Mutating an antibody Fv against Carnobacterium glutathione reductase

The target is glutathione reductase from Carnobacterium, possibly a single domain of it: MDFTQVKGYSELDSGQISWLTNVYAQHMDTLDDPPKYTKENIDEVLWNNELQTMDVHFNNGEIVHYSSNGDWHYE

The starting Fv has a heavy chain (HC) and a light chain (LC), each numbered sequentially: VH: QVQLVQSGAEVKKPGASVKVSCKAFGYTFTYRLMHWVRQAPGQGLEWVGWIFPLLDRPNYAQKFQGRVTMTRDTSISTAYMELSRLRSDDTAVYYCARMNKDGGEVNIWGQGTMVTVSS VL: DIQMTQSPSSVSASVGDRVTIACRASESVDNYLNWYQQRPGKAPQLLIYAASTLKSGVPSRFSGSGSGTDFTLTINSLQPEDFATYYCQQLDSVSSTFGGGTKLEIK

This is the structural model for those sequences.
Amino acid sequence: MDFTQVKGYSELDSGQISWLTNVYAQHMDTLDDPPKYTKENIDEVLWNNELQTMDVHFNNGEIVHYSSNGDWHYE
Amino acid sequence: QVQLVQSGAEVKKPGASVKVSCKAFGYTFTYRLMHWVRQAPGQGLEWVGWIFPLLDRPNYAQKFQGRVTMTRDTSISTAYMELSRLRSDDTAVYYCARMNKDGGEVNIWGQGTMVTVSS
Amino acid sequence: DIQMTQSPSSVSASVGDRVTIACRASESVDNYLNWYQQRPGKAPQLLIYAASTLKSGVPSRFSGSGSGTDFTLTINSLQPEDFATYYCQQLDSVSSTFGGGTKLEIK
């Protein structure tokens, strides 16, 4: 499984993809319930120019902002 | 009980490749990073990189970019690190390890695999 | 890459002494800084994470302090079992770097 089937992915450049997948992997490593946040549960990925984040919209209604410095935070 | 068990010692000639395995027990292998760290005899620790098994997604230290390949087989909960174009200064103990960015209590190391590269 | 400079490279001390080991990062790592102990022939063991948090089971004579670029590990009342090499490590989402190590020898 990869991100290529996720809505919004095709709008990302190679650098954005690289750090999105890098920070996503780190985020998953910290989760109590990782299956809830697998790629199959992502509705869309978007670049957020105002926050300078990669925003991942999960099908459970959560939005996670992935920062280029390797941090994440929930909306 | 969480445990990491590595493959046995290897002796290689310069220019060859080596592939070290790390089998994980006692946790869900797919969702956790696996780090690789090496230590040359009498020297310090050196981070090689990590792999995220779910995505087959590695992240390598810049020094090893182009010579290291990290892979996994999720069906047997095993991570692999392959180092190519070996030189004598690649002689080291290679460790797999679990460690968290946030520091948490998770910090578990394999027993290490000695790789000797002799000219 | 972030450079981690650790000092001293070695130290000799007596049982009961206080030992301080320093680690400097080339740029801020916030508090994402670990300390390890490594006994000869064994894998490293985590002592301190998040700069100052003791891992469960680590004796209270170990302490860590600092943030940003300058960090210290302190061992109060040195014991014979503390003979080992100590490493700092930064670990972020991009990379990890270990310090060069400090060998602690008991007189």
């Amino acid at each position: 499984m990869d991100f290529t089937q996720v809505k919004g992915y095709s709008e990302l450049d190679s650098g954005q993809i690289s750090w999105l997948t890098n920070v996503y992997a780190q985020h998953m490593d910290t989760l109590d319930d990782p299956p809830k946040y697998t790629k199959e549960n992502i509705d869309e990925v978007l670049w957020n120019n105002e926050l300078q984040t990669m925003d991942v919209h999960f099908n459970n209604g959560e939005i996670v902002h992935y920062s280029s410095n390797g941090d994440w935070h929930y909306e | 009980q969480v445990q990491l068990v590595q493959s046995g010692a290897e002796v290689k000639k310069p220019g060859a490749s080596v592939k070290v395995s790390c089998k994980a027990f006692g946790y869900t292998f797919t969702y956790r990073l696996m780090h690789w760290v090496r230590q040359a005899p009498g020297q310090g620790l050196e981070w090689v990189g990590w792999i995220f098994p779910l995505l087959d997604r590695p992240n390598y230290a810049q020094k090893f970019q182009g010579r290291v390949t990290m892979t996994r087989d999720t069906s047997i909960s095993t991570a692999y690190m392959e180092l190519s174009r070996l030189r004598s200064d690649d002689t080291a103990v290679y460790y797999c390890a679990r460690m968290n960015k946030d520091g948490g209590e998770v910090n578990i190391w394999g027993q290490g695999t000695m790789v000797t590269v002799s000219s | 890459d972030i450079q981690m400079t650790q000092s001293p490279s070695s130290v000799s001390a007596s049982v009961g002494d206080r030992v301080t080991i320093a680690c400097r990062a080339s740029e801020s790592v916030d508090n994402y800084l670990n300390w390890y102990q490594q006994r000869p022939g064994k894998a490293p063991q985590l002592l301190i994470y998040a700069a100052s948090t003791l891992k469960s089971g680590v004796p209270s004579r170990f302490s860590g302090s600092g943030s940003g670029t300058d960090f210290t590990l302190t061992i109060n009342s040195l014991q014979p079992e503390d003979f080992a090499t100590y490493y700092c490590q930064q670990l972020d989402s991009v990379s990890s770097t270990f310090g060069g190590g400090t060998k602690l020898e008991i007189k």

Every structure and outcome here is a computer prediction, not a laboratory measurement.

Think of the first mutant, HC L33S, as a predicted downgrade from the starting design, our initial incumbent. HC Leu33 lies against Ala25, Gln26 and Asp29 on a target helix, and its backbone hydrogen bonds to that aspartate. With serine, the binder cannot be placed reliably, probably because so small a side chain leaves the helix uncovered.

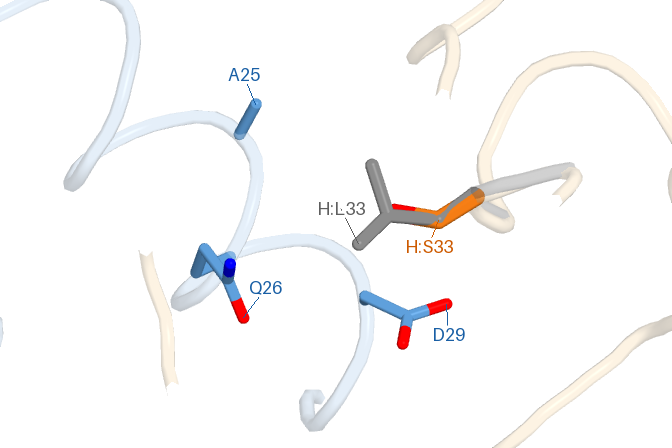
HC L33S, with the old side chain gray, the new one orange, and target Ala25, Gln26 and Asp29 blue. In every panel, a dashed line is a polar contact in that particular model; the description keeps to bonds found in a majority of the models.

HC Y31S with LC V94L leaves the modelled hold on the target far looser. HC Tyr31 rests on target Pro34 and Pro35, while LC Val94 only grazes target Asn22. Aromatic rings suit proline surfaces, so losing the tyrosine is a plausible cause, but the mutant's pose is uncertain and neither mutation is tested alone.

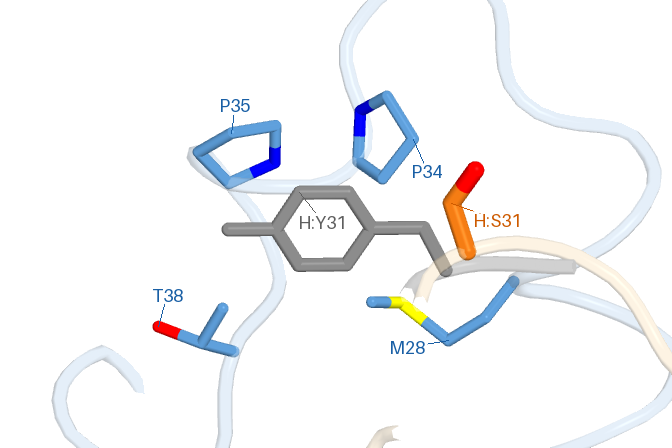
HC Y31S, overlaid near target Pro34 and Pro35.

For HC N100G with LC K55Y, the computed outcome is strongly negative. HC Asn100 hardly reaches target Asp29, LC Lys55 has no consistent partner, and the mutant has no dependable pose. The contacts do not explain the loss.

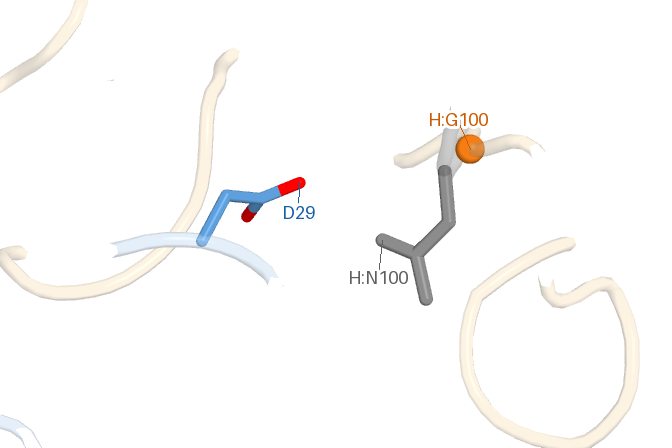
HC N100G, overlaid near target Asp29.

Read LC S93E as a downgrade in predicted binding. LC Ser93 sits against target Gln26 and Gly70, with backbone hydrogen bonds to target Asn22 and Gln26. Glutamate leaves the docking uncertain; it may be too large, or unwelcome near the acidic target Asp71.

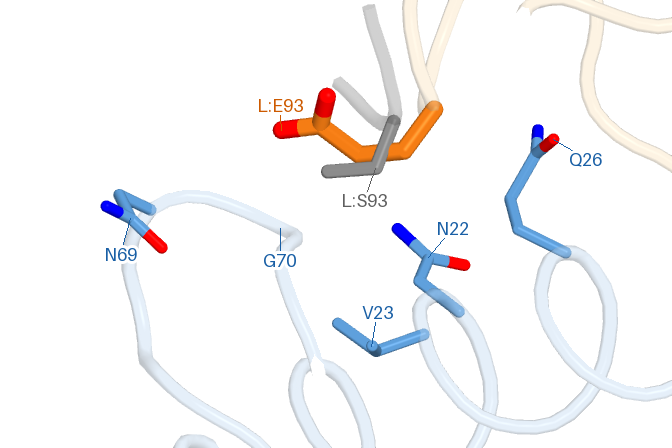
LC S93E beside target Asn22, Gln26 and Gly70.

LC D92F makes the predicted hold far tighter, and this mutant becomes the incumbent. The aspartate only brushes target Gln26, whereas phenylalanine packs against target Asn69. HC Arg57 gains a hydrogen bond to target Asn22, and HC Lys101 engages target Gln26 and the Gly70 backbone, while LC Ser93 gives up some contact with those two. Trading a negative charge for a packing surface probably suits this acidic target.

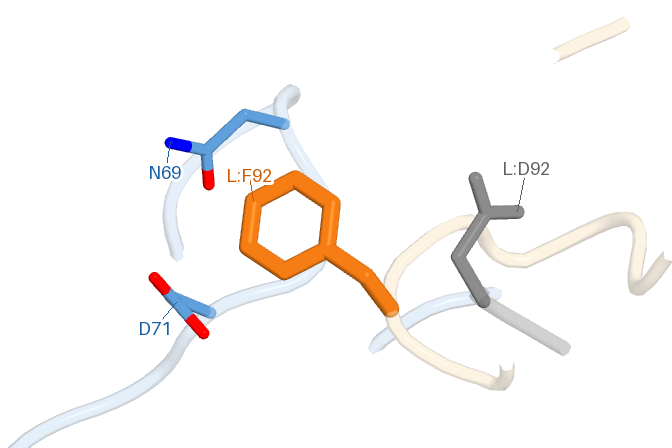
LC D92F beside target Asn69 and Asp71.

Against this new incumbent, HC M99Q computes as strongly negative. HC Met99 scarcely meets target Asp29, and glutamine gives no trustworthy pose. Direct contacts explain little, though methionine might support the loop from within.

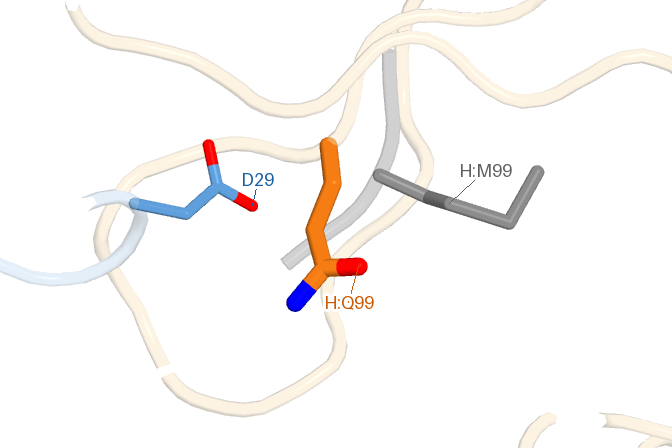
HC M99Q, overlaid near target Asp29.

Count HC R57N as a predicted downgrade. Arginine hydrogen bonds to target Ser18 and Asn22 and leans on target Thr21. Asparagine manages only a bond to that threonine's backbone, apparently too little to replace what the longer side chain provides.

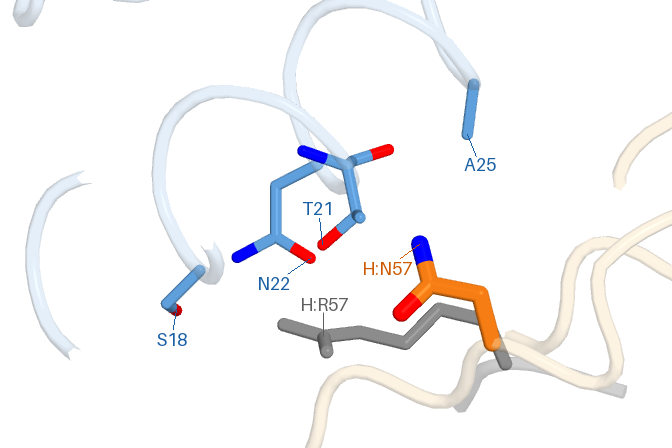
HC R57N beside target Ser18, Thr21 and Asn22.

HC L55V leaves the modelled grip much looser. Leucine contacts target Met1 and Tyr24; valine just skims the methionine, and HC Arg57 loses a hydrogen bond to target Ser18. Both side chains are hydrophobic, so reach and shape seem to matter here.

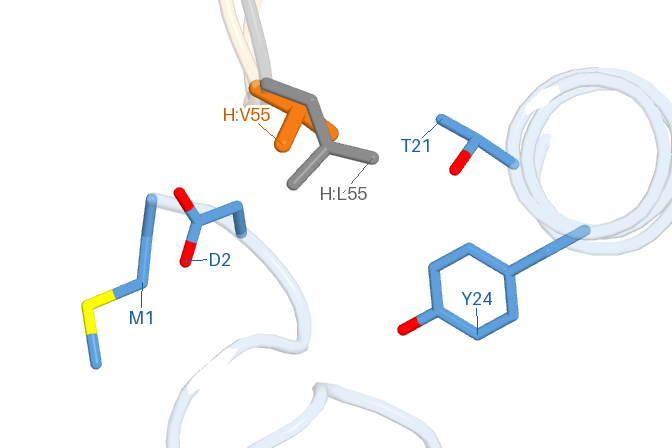
HC L55V beside target Met1 and Tyr24.

The computed result for HC K101Y with LC F92L is strongly negative. In the incumbent, HC Lys101 lies along target Gln26 and Trp72 and bonds to the target Gly70 backbone, while LC Phe92 covers target Asn69. Both mutations alter the same patch, and without a reliable pose their effects remain entangled.

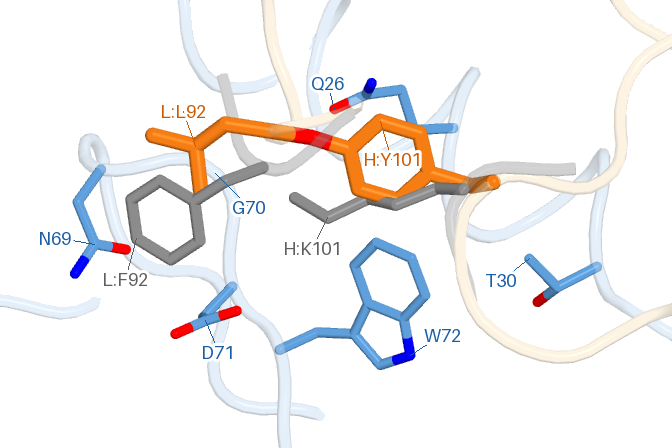
HC K101Y and LC F92L, overlaid near target Asn69, Gly70 and Trp72.

Think of HC W50H with LC D30N as a large predicted downgrade. HC Trp50 covers target Asn22 and Ala25, whereas histidine keeps no stable contact. HC Leu33 also leaves target Ala25, and LC Val94 leaves target Gln26. Replacing LC Asp30 removes a like charge near target Asp71, but any relief appears outweighed by lost packing.

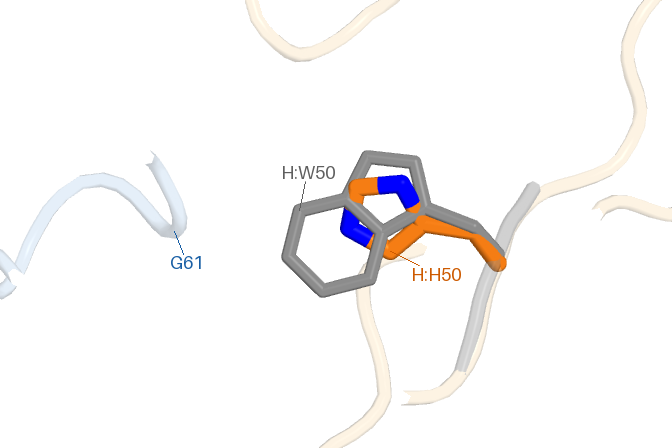
HC W50H with target Gly61, the old binder laid onto the new pose.

HC F52I with LC Y32K greatly loosens the expected hold. HC Phe52 presses on target Ala25 and Met28, and LC Tyr32 only edges up to target Asp71. The mutant's placement is unclear. Isoleucine may cover the helix less well than a flat ring, though the lysine could also contribute.

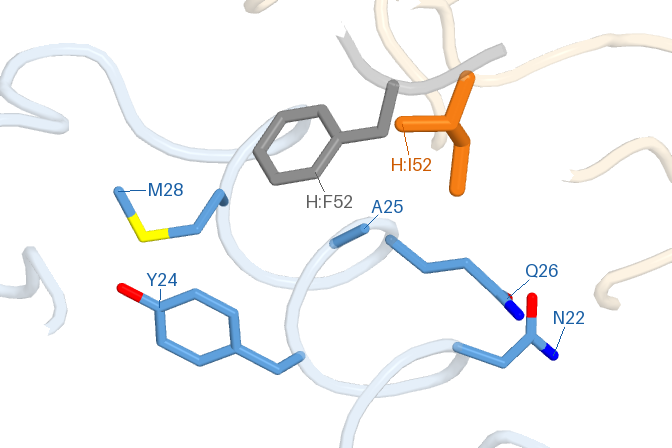
HC F52I beside target Tyr24, Ala25 and Met28.

HC D102K computes as positive for binding and joins the incumbent. Aspartate makes only glancing contact with target Thr30, while lysine forms a salt bridge with target Asp71 and lies against target Trp72. Lysine plausibly suits both neighbours, offering a positive tip to the acid and a hydrocarbon stem to the ring.

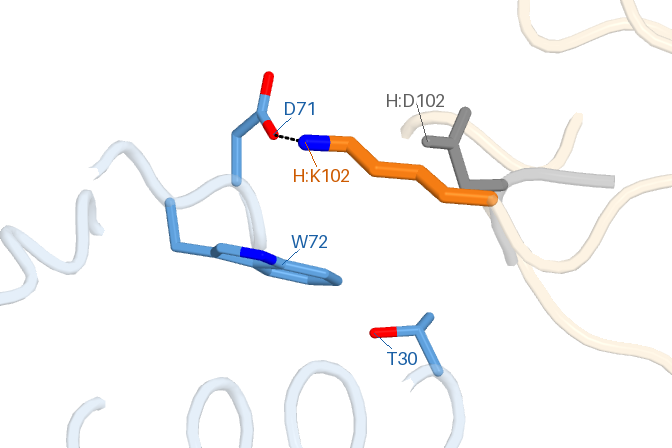
HC D102K beside target Thr30, Asp71 and Trp72.

Take HC R32W as a large downgrade in modelled binding. Arginine hydrogen bonds to the backbone of target Asp29 and Leu31. Tryptophan probably cannot reproduce that spread of hydrogen bond donors, and no convincing pose emerges.

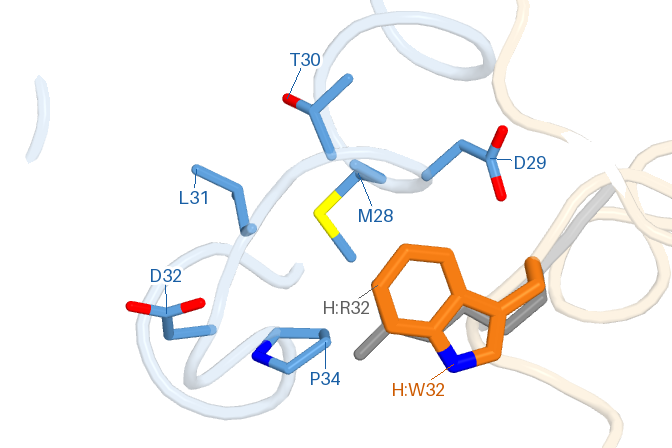
HC R32W, overlaid near target Asp29 and Leu31.

HC Y31A with LC Y32W leaves the predicted hold far looser. Alanine removes the ring from target Pro34 and Pro35, while tryptophan enlarges a residue that grazes target Asp71. The docking is again unresolved. Both replacements of HC Tyr31 fare badly, which is suggestive, but each has a companion mutation.

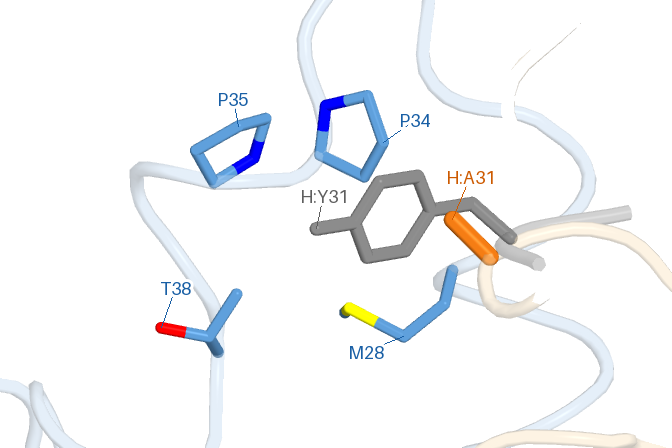
HC Y31A beside target Pro34 and Pro35.

For LC Y32R, the computed outcome is about flat, so the incumbent keeps its tyrosine. Arginine turns a faint contact with target Asp71 into a salt bridge, and HC Lys102 adds packing against target Thr30. Since that lysine already pairs with the aspartate, another positive charge may add little.

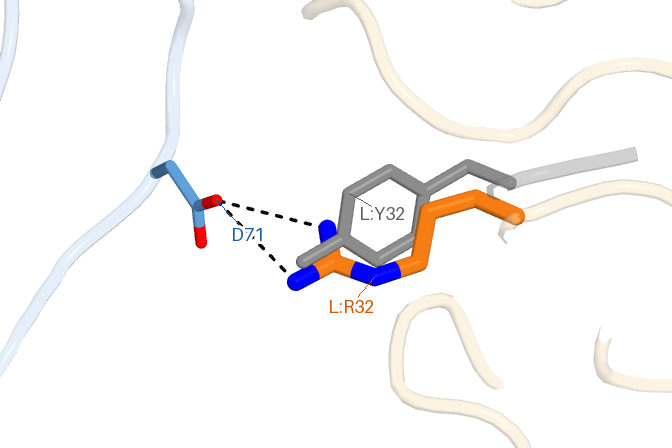
LC Y32R beside target Asp71.

Regard HC L33F with HC F52Y as a large predicted downgrade. Together, HC Leu33 and HC Phe52 cover target Tyr24, Ala25, Gln26, Met28 and Asp29. Enlarging both may crowd this helix, although the mutant's pose is too uncertain to show it.

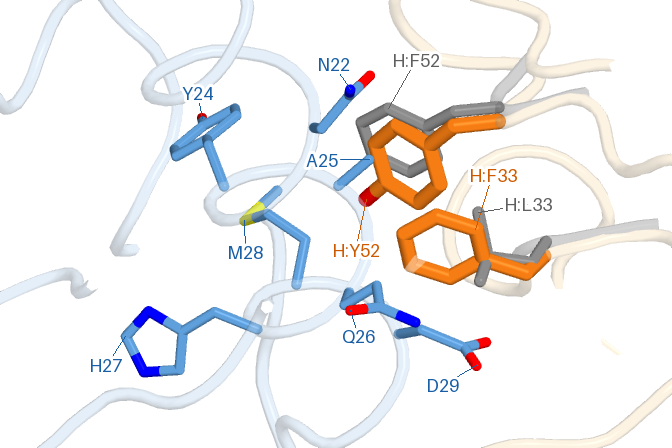
HC L33F and HC F52Y, overlaid near target Tyr24, Ala25 and Asp29.

HC L54Y with HC R57L tightens the modelled hold, and both are carried forward. HC Leu54 barely reaches target Met1 and Met28. Tyrosine packs against target Tyr24, Met28 and Thr38 and hydrogen bonds to target Glu40 and the Lys39 backbone. HC Leu57 trades arginine's hydrogen bonds for packing on target Thr21, and HC Tyr31, HC Asn100 and LC Tyr32 also gain contact. The new ring and hydroxyl look useful, but the improvement belongs to the pair.

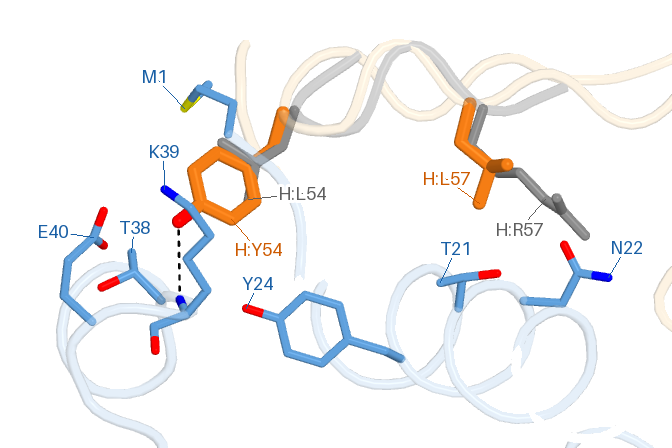
HC L54Y and HC R57L beside target Thr21, Tyr24, Thr38, Lys39 and Glu40.

HC L33F with HC L57V computes as strongly negative. Phenylalanine keeps leucine's contacts, but valine nearly loses target Thr21. HC Trp50 comes off target Ala25, and HC Phe52 and HC Tyr54 come off target Tyr24. New hydrogen bonds from HC Asn100 and HC Lys101 to target Asp29 do not compensate. Extra bulk at one site and less reach at the other may tilt the binder.

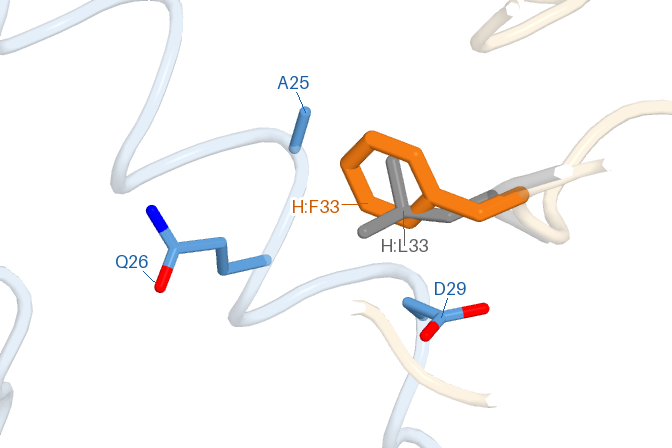
HC L33F beside target Ala25, Gln26 and Asp29.

The best design carries LC D92F, HC D102K, HC L54Y and HC R57L, and is predicted to bind far better than the start: VH: QVQLVQSGAEVKKPGASVKVSCKAFGYTFTYRLMHWVRQAPGQGLEWVGWIFPYLDLPNYAQKFQGRVTMTRDTSISTAYMELSRLRSDDTAVYYCARMNKKGGEVNIWGQGTMVTVSS VL: DIQMTQSPSSVSASVGDRVTIACRASESVDNYLNWYQQRPGKAPQLLIYAASTLKSGVPSRFSGSGSGTDFTLTINSLQPEDFATYYCQQLFSVSSTFGGGTKLEIK

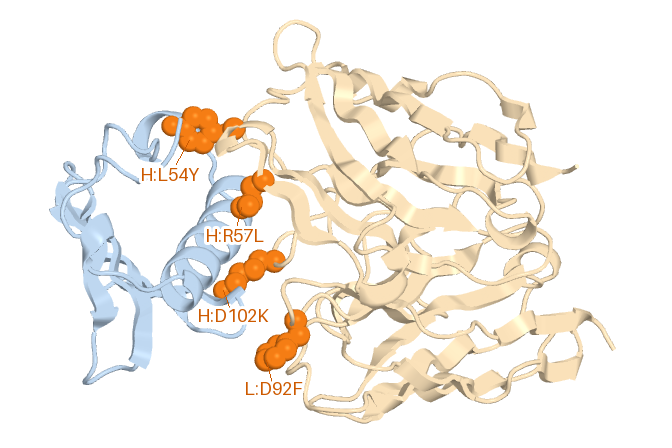
The final complex, with the target pale blue, the binder pale orange and the changed side chains as orange spheres.

The predictions favor a closely fitted hydrophobic surface over the target helix from Thr21 to Asp29, supplied by HC Leu33, Trp50, Phe52 and Leu55, with HC Tyr54 and Leu57 supported as a pair. Beside it, they favor arginine at HC 32 for backbone hydrogen bonds and, less certainly, an aromatic ring at HC 31 for the target's prolines. Around target Asn69 to Trp72, they favor phenylalanine at LC 92 and lysine at HC 102 over aspartates, alongside the retained HC Lys101.

They discourage shortening HC Leu33 or Leu55, putting glutamate at LC 93, or swapping HC Met99 for glutamine. Paired mutations also warn against enlarging HC Leu33 or altering the rings at HC 50 and 52. A positive partner for target Asp71 is favored, but a further salt bridge from LC 32 brings no predicted gain.